The starting design is a 90-residue minibinder directed at a quercetin dioxygenase-like cupin family protein from Chitinophaga. Every structure and every binding outcome described here is a computational prediction, and none has been tested at the bench.

Target sequence: MKSFPMKKLLVAMAVLSAGAAAAQTAPVRKQLLQQDLPAFPVEEVRMDQITLAPGQGAPVHHHPGEVYGYIVSGGIIYQPAGAAAVLLHAGDAFREIAGQEITQFKNAYADQPASFVAVYLLKKGQPPIIIKK

Starting design: SELLEEFEEDGVRLRLVEYEGKFIISVELPSDSPAVEPVRELAEEYDGTEWTEKDEVGFQFQFEDEEEAREVYEALREAIEEALEEARRR

Here is the predicted structure of the unmutated complex.
Amino acid sequence: MKSFPMKKLLVAMAVLSAGAAAAQTAPVRKQLLQQDLPAFPVEEVRMDQITLAPGQGAPVHHHPGEVYGYIVSGGIIYQPAGAAAVLLHAGDAFREIAGQEITQFKNAYADQPASFVAVYLLKKGQPPIIIKK
Amino acid sequence: SELLEEFEEDGVRLRLVEYEGKFIISVELPSDSPAVEPVRELAEEYDGTEWTEKDEVGFQFQFEDEEEAREVYEALREAIEEALEEARRR
Repeated sequence: MKSFPMKKLLVAMAVLSAGAAAAQTAPVRKQLLQQDLPAFPVEEVRMDQITLAPGQGAPVHHHPGEVYGYIVSGGIIYQPAGAAAVLLHAGDAFREIAGQEITQFKNAYADQPASFVAVYLLKKGQPPIIIKK
Repeated sequence: SELLEEFEEDGVRLRLVEYEGKFIISVELPSDSPAVEPVRELAEEYDGTEWTEKDEVGFQFQFEDEEEAREVYEALREAIEEALEEARRR
């Protein structure tokens, strides 16, 4: 069973009085992805944290539902069919479009693991992945 | 897409789903489960695909025919149940 990664948000609870110039560390926000979803019933959300050993990769596959991911550490070579491969780094988000064949999804480095979170938007019971034979 | 069957015991998750006219069986289980080898043997027999993550092993089977998929699903469930039961007696 995989645990949810917890996004830690440091919230300074400051009682600000009028005229006080307090040095506060405000949260820094960086939008990684915003995507309009098609009209599609989402009945299940699944979130996995996945670690690939050096040289390890997924078989050629597609996803029945939308996948939104975030690279936690290391690097991933990501290639949807018909597109150039790209290197994703820690801190990058990515999308796998429902039904899009993915021809490469593998650890980019020979000497360290790569870890990422995948969030699957599914109908109830759908497998998160369909592997090409 | 339709969930047809599911089974879960001791961290082993087994599902049979209809998807785009095909019948997909998924098995996900801890890498140290006593059921891994019995499931792997059935994957060899029925052309299942195996993948490994840090602490889990996954298998997927794909069929055009529902009756065949249901037969393999039942073979998997029985093999899993037998392996888990045998491990408890040890």

The binder meets the target mainly through its five strands, which face a loop near the target's C-terminus. On strand 5, binder Q60 hydrogen-bonds to the backbone of target I129 and I131, and binder Q62 to that of I131. On strand 4, binder T49 and W51 rest against the same I131. Binder V17 lies on target P127 and binder I24 on target I130, while binder Y19 touches target P64 and I130 and hydrogen-bonds to target H62.

Around this patch, binder S1 and L3 meet target Q126 and G125, and binder E53 lies against target I50. Binder D47 forms a salt bridge with target K133. Binder E28 forms another with target R46, which also has the like charge of binder R13 nearby. Each round below makes substitutions in the working design, meaning the best design so far, and is judged against it.

## Round 1: V17Q and W51Q

The V17Q/W51Q variant is predicted to be a worse binder than the working design. Binder V17, on strand 2, had covered target P127, and binder W51, on strand 4, had covered target I131. The variant cannot be placed reliably on the target, so its contacts are unknown. Polar amides plausibly make poor partners for proline and isoleucine, although either substitution could be responsible.

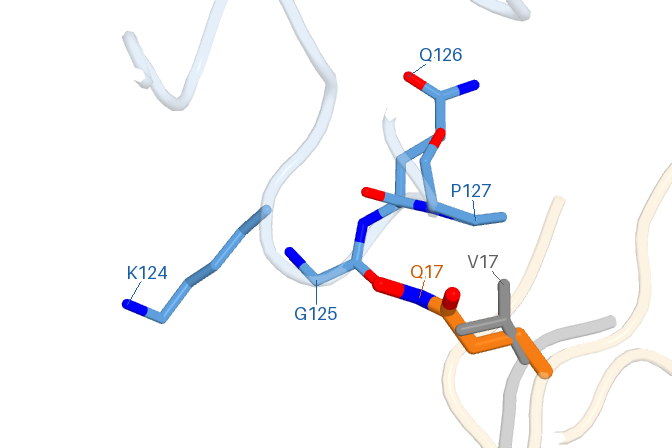
Binder V17Q beside target K124, G125, Q126 and P127, with the old side chain in gray, the new one in orange and target residues in blue. These views use one predicted model apiece and draw its polar contacts as dashes; a bond that most other predictions lack is treated as absent in the text.

## Round 2: K54R and Q60E

Grafting K54R and Q60E onto the working design loosens its predicted grip, and no dependable model of the complex emerges. Binder K54 sits in a loop and only grazes target T51, and arginine keeps its charge. Q60E looks the more disruptive change. Glutamate has the shape of glutamine but lacks the amide NH2, so it cannot donate hydrogen bonds to backbone carbonyls around target I129 and I131.

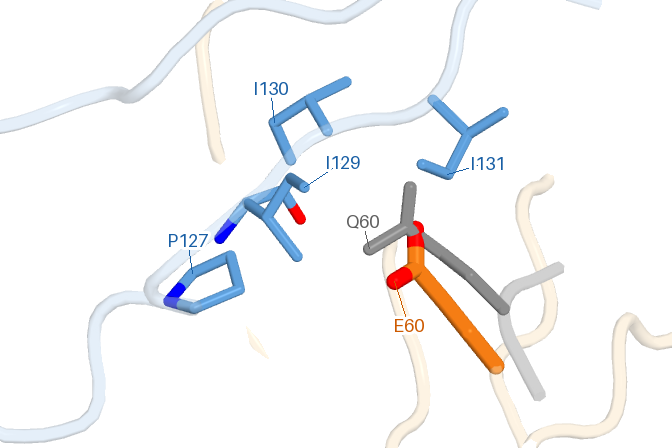
Binder Q60E beside target P127, I129, I130 and I131.

## Round 3: Q60V

All told, the Q60V variant is expected to bind more weakly. Its position on the target is uncertain, but with only one substitution the loss belongs to binder position 60. Valine is well suited to a strand, yet its side chain is short and cannot hydrogen-bond, which suggests that glutamine's bonds to the backbone of target I129 and I131 help to anchor the complex.

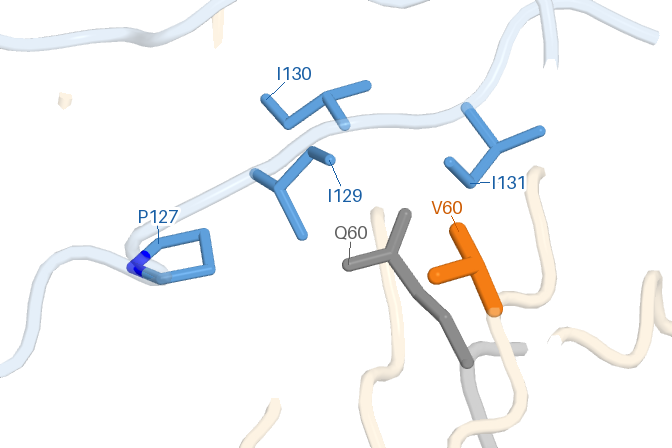
Binder Q60V beside target P127, I129, I130 and I131.

## Round 4: Y19F and W51N

For the Y19F/W51N variant, computed affinity declines, again without a trustworthy binding arrangement. Phenylalanine keeps the ring that binder Y19 lays against target P64 and I130, but drops the hydroxyl available to target H62. Asparagine replaces the broad ring of binder W51, next to target I131, with a small polar group. Both amides tried at position 51 thus appear in weaker variants, though neither is tested alone.

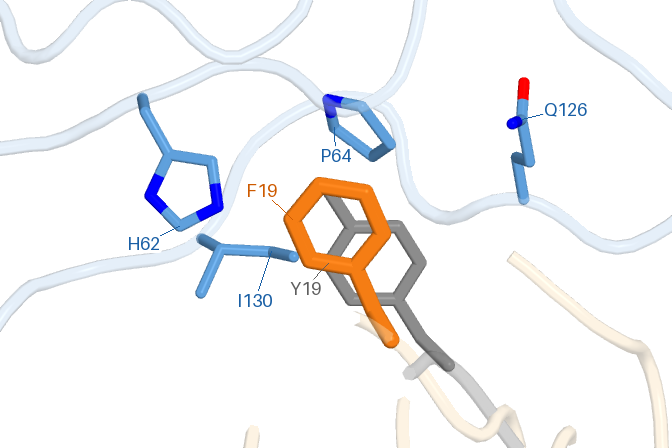
Binder Y19F beside target H62, P64, Q126 and I130.

## Round 5: S1N and E28R

The S1N/E28R variant is predicted to engage the target less strongly than the working design. Binder S1, at the start of the chain, had touched target Q126, and binder E28, on strand 3, had paired with target R46. The new geometry is unresolved. Charge reversal is a likely cause, since it trades a salt bridge for a second positive group near R46, alongside binder R13.

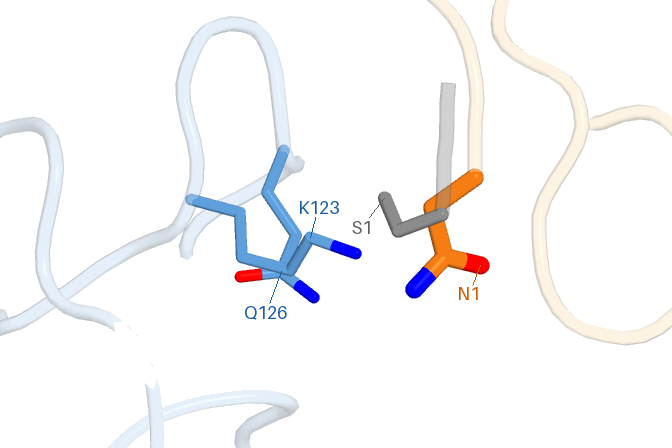
Binder S1N beside target K123 and Q126.

## Round 6: E56K and Q60F

The modelled effect of E56K with Q60F is negative, and the variant finds no convincing position on the target. Binder E56, on strand 5, has no lasting target contact to lose. Phenylalanine at binder position 60 adds bulk but cannot hydrogen-bond to the backbone of target I129 and I131. The result fits a need for the amide, although the change of charge at position 56 may contribute.

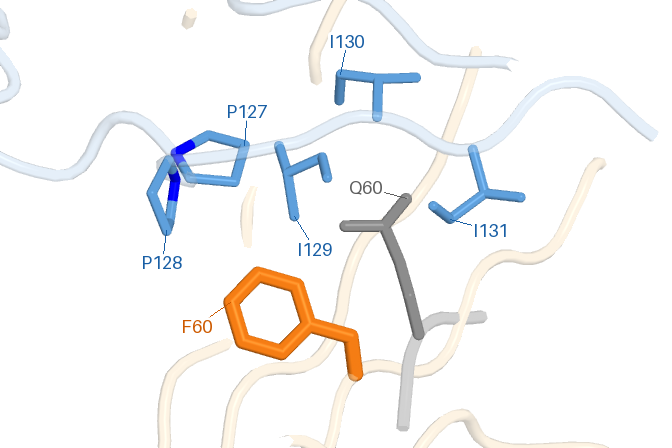
Binder Q60F beside target P127, P128, I129, I130 and I131.

## Round 7: E53S and K54V

The E53S/K54V variant is predicted to be a far better binder than the working design. In this binder loop, E53 had leaned on target I50, whereas S53 only brushes target I50, T51, L52 and Q56. Binder K54 had hardly reached target T51, but V54 forms a backbone-to-backbone hydrogen bond with it and nestles against T51 and A53.

Valine favors an extended backbone, so it may help the loop pair with the target strand, while the small serine may make room. The two effects cannot be separated. Elsewhere, binder T49 gains contact with target P59 and binder W51 with target I129, while the binder S1 contact with target Q126 and the binder Y19 bond to target H62 fade. Both substitutions enter the working design.

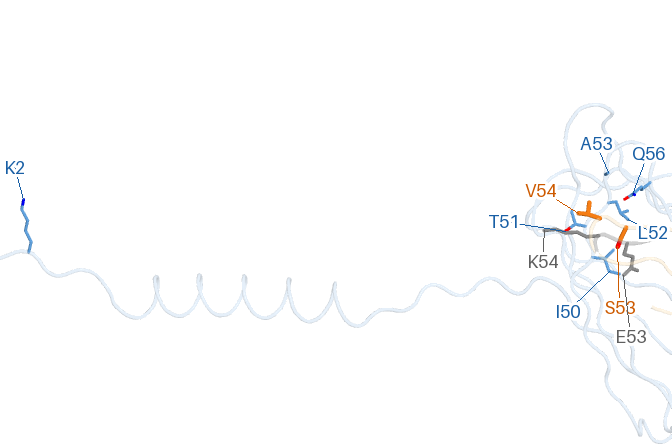
Binder E53S and K54V beside target I50, T51, L52, A53 and Q56.

## Round 8: T49M and Q62W

Adding T49M and Q62W weakens the working design's predicted hold. Binder T49 had touched target P59 and I131 and hydrogen-bonded to target K133, and methionine retains only the I131 contact. Binder W62 keeps both the bond to the target I131 backbone and the contact with K133, and also reaches I130. Binder Y19 regains its bond to target H62. The lost threonine contacts or crowding by two larger side chains could explain the decline.

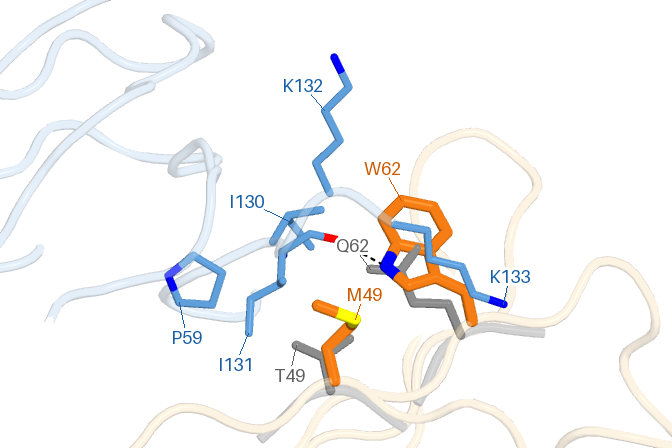
Binder T49M and Q62W beside target P59, I130, I131, K132 and K133.

## Round 9: S1A and Q62D

Overall, the S1A/Q62D variant is expected to bind far more weakly, and its placement becomes unreliable. Binder S1 only skims target K124 to Q126, so alanine probably costs little. Binder Q62 had bonded to the target I131 backbone and lain along K133. Aspartate is shorter and has no side-chain donor, making it the likelier cause despite a charge that might suit the lysine.

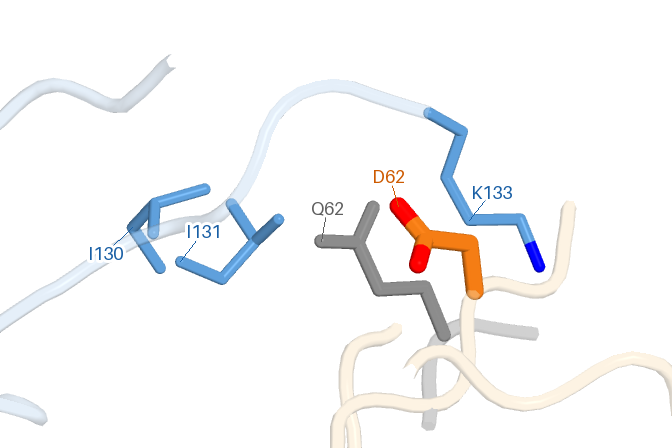
Binder Q62D beside target I130, I131 and K133.

## Round 10: E64K

For the E64K variant, predicted affinity holds roughly steady. Binder position 64 lies in a loop, and neither residue makes lasting contact with the target, which probably explains why reversing the charge matters so little. The bond from binder Y19 to target H62 reappears without clear benefit. The working design keeps E64.

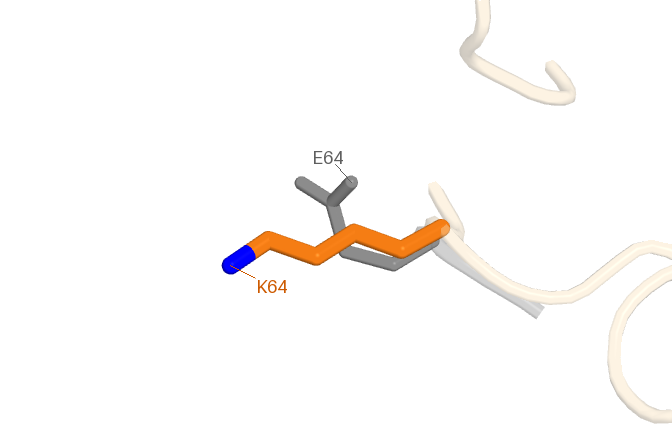
Binder E64K, with no target residue close enough to be drawn.

## Round 11: G58M

The G58M variant engages the target more strongly than the working design in the prediction. Glycine on binder strand 5 had offered no steady contact, whereas methionine reaches target I129. Its flexible, nonpolar side chain probably fills vacant space beside the isoleucine, and replacing glycine may also steady the strand.

Binder W51 gains contact with target A58, and binder Y19 bonds to target H62. Binder T49 loses its contacts with target P59 and K133, so these appear dispensable. G58M is carried forward.

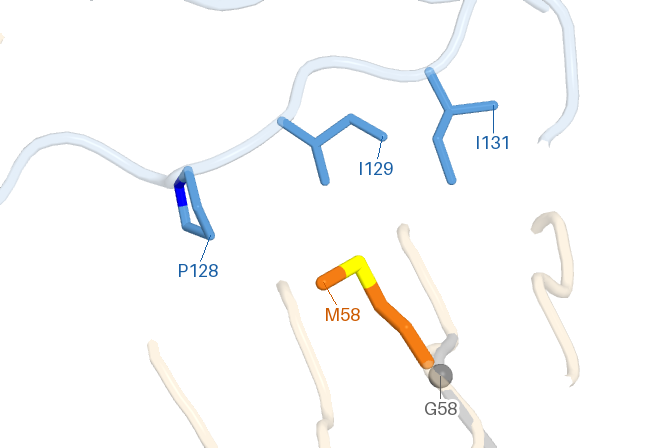
Binder G58M beside target P128, I129 and I131.

## Round 12: V54E

The computed effect of V54E on binding is strongly negative. Binder V54 had bonded backbone to backbone with target T51 and fitted against T51, L52 and A53, but glutamate merely grazes T51. Binder Q60 also loses its close fit against target I131. New contacts from binder S1, L3 and R15 to target Q126, G125 and E44, respectively, do not compensate.

The earlier lysine also made little contact here, suggesting that a compact nonpolar residue suits this spot better than a long charged one. A side chain can apparently decide whether its own backbone pairs with the target.

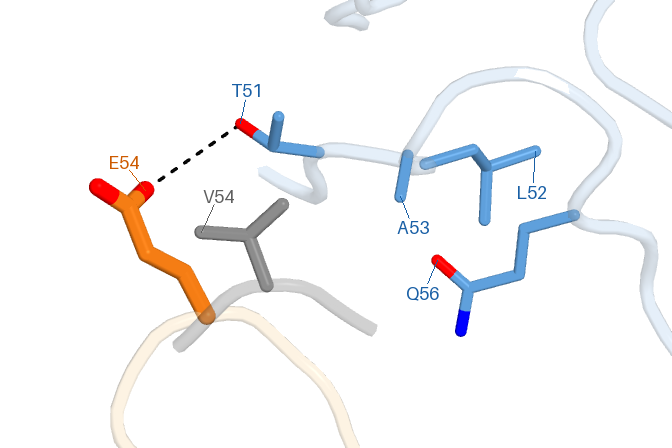
Binder V54E beside target T51, L52, A53 and Q56.

## Round 13: S26N and T49G

The S26N/T49G variant is predicted to be a better binder than the working design. On binder strand 3, S26 had no steady contact, and asparagine lightly touches target P127 and P128. On strand 4, glycine keeps only a trace of threonine's contact with target I131, and the binder Y19 bond to target H62 disappears again.

These contacts do not explain the gain. Less bulk at position 49 may let the surfaces settle together, consistent with the weaker methionine variant, but neither substitution is isolated. Both join the working design.

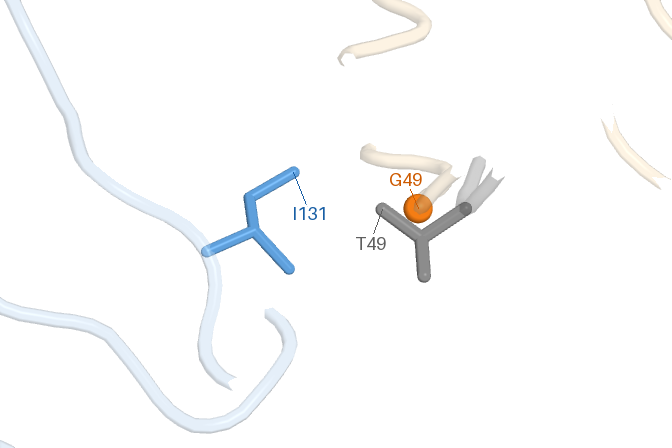
Binder T49G beside target I131.

## Round 14: Q60V

Introducing Q60V into the current working design loosens its predicted grip. This time the contacts can be read: valine still sits against target I131, but the hydrogen bonds to the backbone of I129 and I131 are gone. Binder Q62 slips from target K133, while binder I24 gains contact with target I130. The same loss in two backgrounds argues that nonpolar contact cannot replace glutamine's hydrogen bonds.

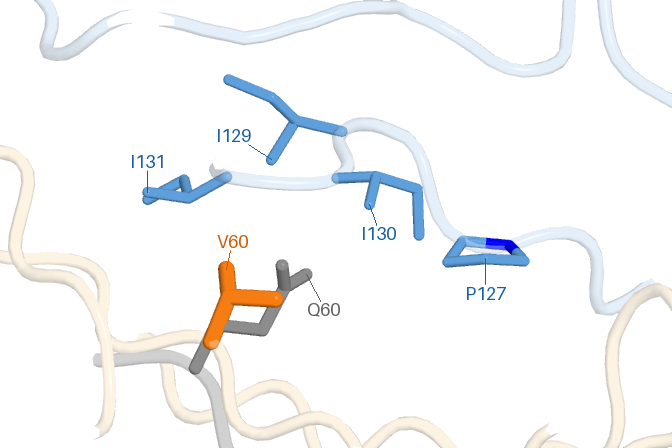
Binder Q60V beside target P127, I129, I130 and I131.

## Round 15: E28G and T52L

Taken together, E28G and T52L give a variant expected to bind far more weakly. Glycine removes the salt bridge from binder E28 to target R46 and may destabilize strand 3. On binder strand 4, T52 had brushed target L52 and Q56, and leucine brushes only Q56.

The neighboring binder W51 also loses its contacts with target L52, G57 and A58. A salt bridge from binder R15 to target E44 and the return of the binder Y19 bond do not offset this. Either the lost pairing with R46 or the disturbed tryptophan could dominate.

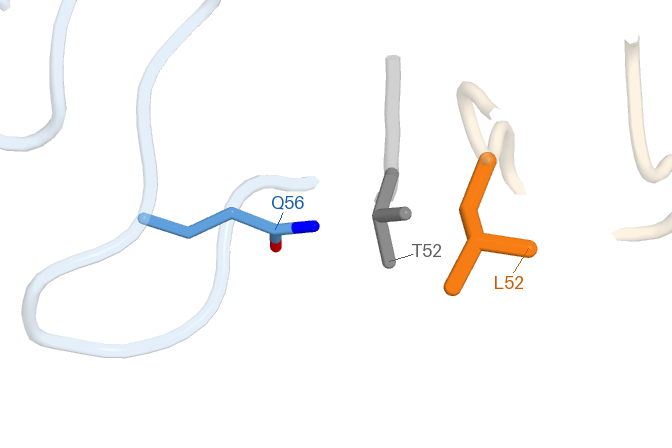
Binder T52L beside target Q56.

## Round 16: W51Y

For the W51Y variant, modelled affinity is about the same. Binder W51 spans target I50, L52, G57, A58 and P59. Tyrosine keeps G57, A58 and P59, gives up I50 and L52, and adds I129. Either aromatic ring seems able to cover this largely nonpolar patch, which the earlier amides may have failed to do. The working design retains tryptophan.

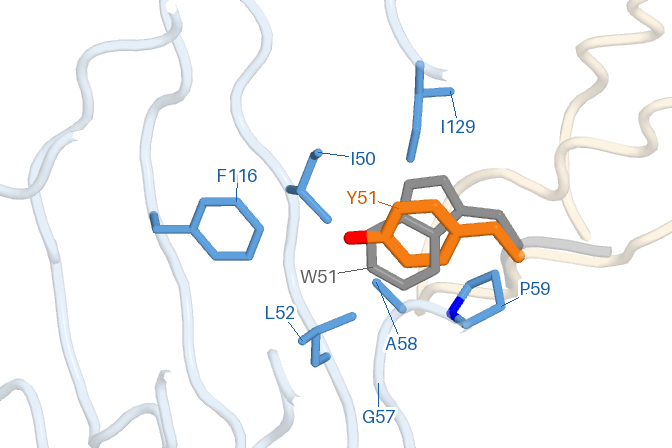
Binder W51Y beside target I50, L52, G57, A58, P59, F116 and I129.

## Round 17: E28D and Q62M

The E28D/Q62M variant is predicted to engage the target far less strongly than the working design. Binder D28, though shorter, preserves the salt bridge with target R46. Binder M62 loses both the bond to the target I131 backbone and the contact with K133, and only glances off I130. This points to position 62, where the tryptophan variant kept the hydrogen bond and suffered less.

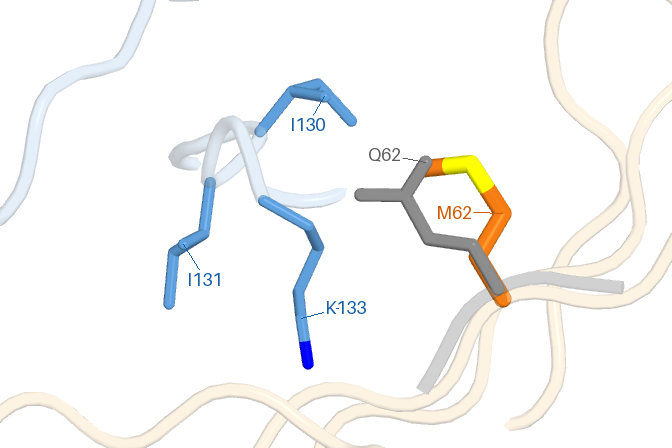
Binder Q62M beside target I130, I131 and K133.

## Round 18: R13N and T52M

The predicted effect of R13N with T52M is negative. Asparagine on binder strand 2 removes a like charge near target R46, which should in principle help, and makes no steady contact itself. Binder M52 brushes target L52 and Q56 much as threonine did. However, binder W51 loses target L52 and G57 while gaining I129. As with leucine, a larger residue at position 52 may unseat its aromatic neighbor, though a cost from R13N cannot be excluded.

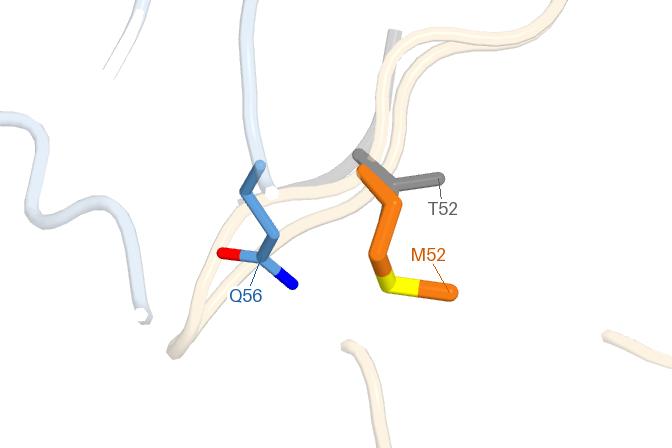
Binder T52M beside target Q56.

## The final design and what the target favors

The best design overall is that of round 13, carrying S26N, T49G, E53S, K54V and G58M. It is predicted to bind far better than the starting design, and its interface is modelled with confidence.

Final design: SELLEEFEEDGVRLRLVEYEGKFIINVELPSDSPAVEPVRELAEEYDGGEWTSVDEVMFQFQFEDEEEAREVYEALREAIEEALEEARRR

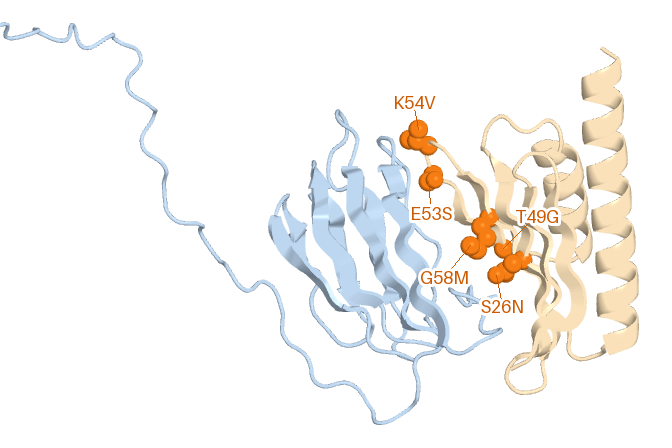
The final complex, with the target in pale blue, the binder in pale orange and the side chains that differ from the start as orange spheres.

The predictions favor a binder that hydrogen-bonds to exposed target backbone in two places. Along target I129 to I131, this calls for glutamine at binder position 60 and, on evidence from paired substitutions, at 62. At target T51, it calls for a compact nonpolar residue such as valine at binder position 54, accompanied here by serine at 53.

Between these anchors, the models favor nonpolar cover: tryptophan or tyrosine at binder position 51 over target G57 to P59, and methionine at 58 against target I129. Binder V17 on target P127, binder Y19 on target P64 and I130, and an acidic binder residue 28 facing target R46 are sensible to keep, although none is tested alone. Asparagine at 26 and glycine at 49 are favored as a pair. The binder Y19 bond to target H62 does not track the outcomes, and binder position 64 tolerates either charge.

The predictions disfavor removing the amides at binder positions 60 and 62 or placing a long charged residue at 54. More tentatively, they disfavor amides at 51, larger side chains at 49 and 52, and arginine or glycine at 28.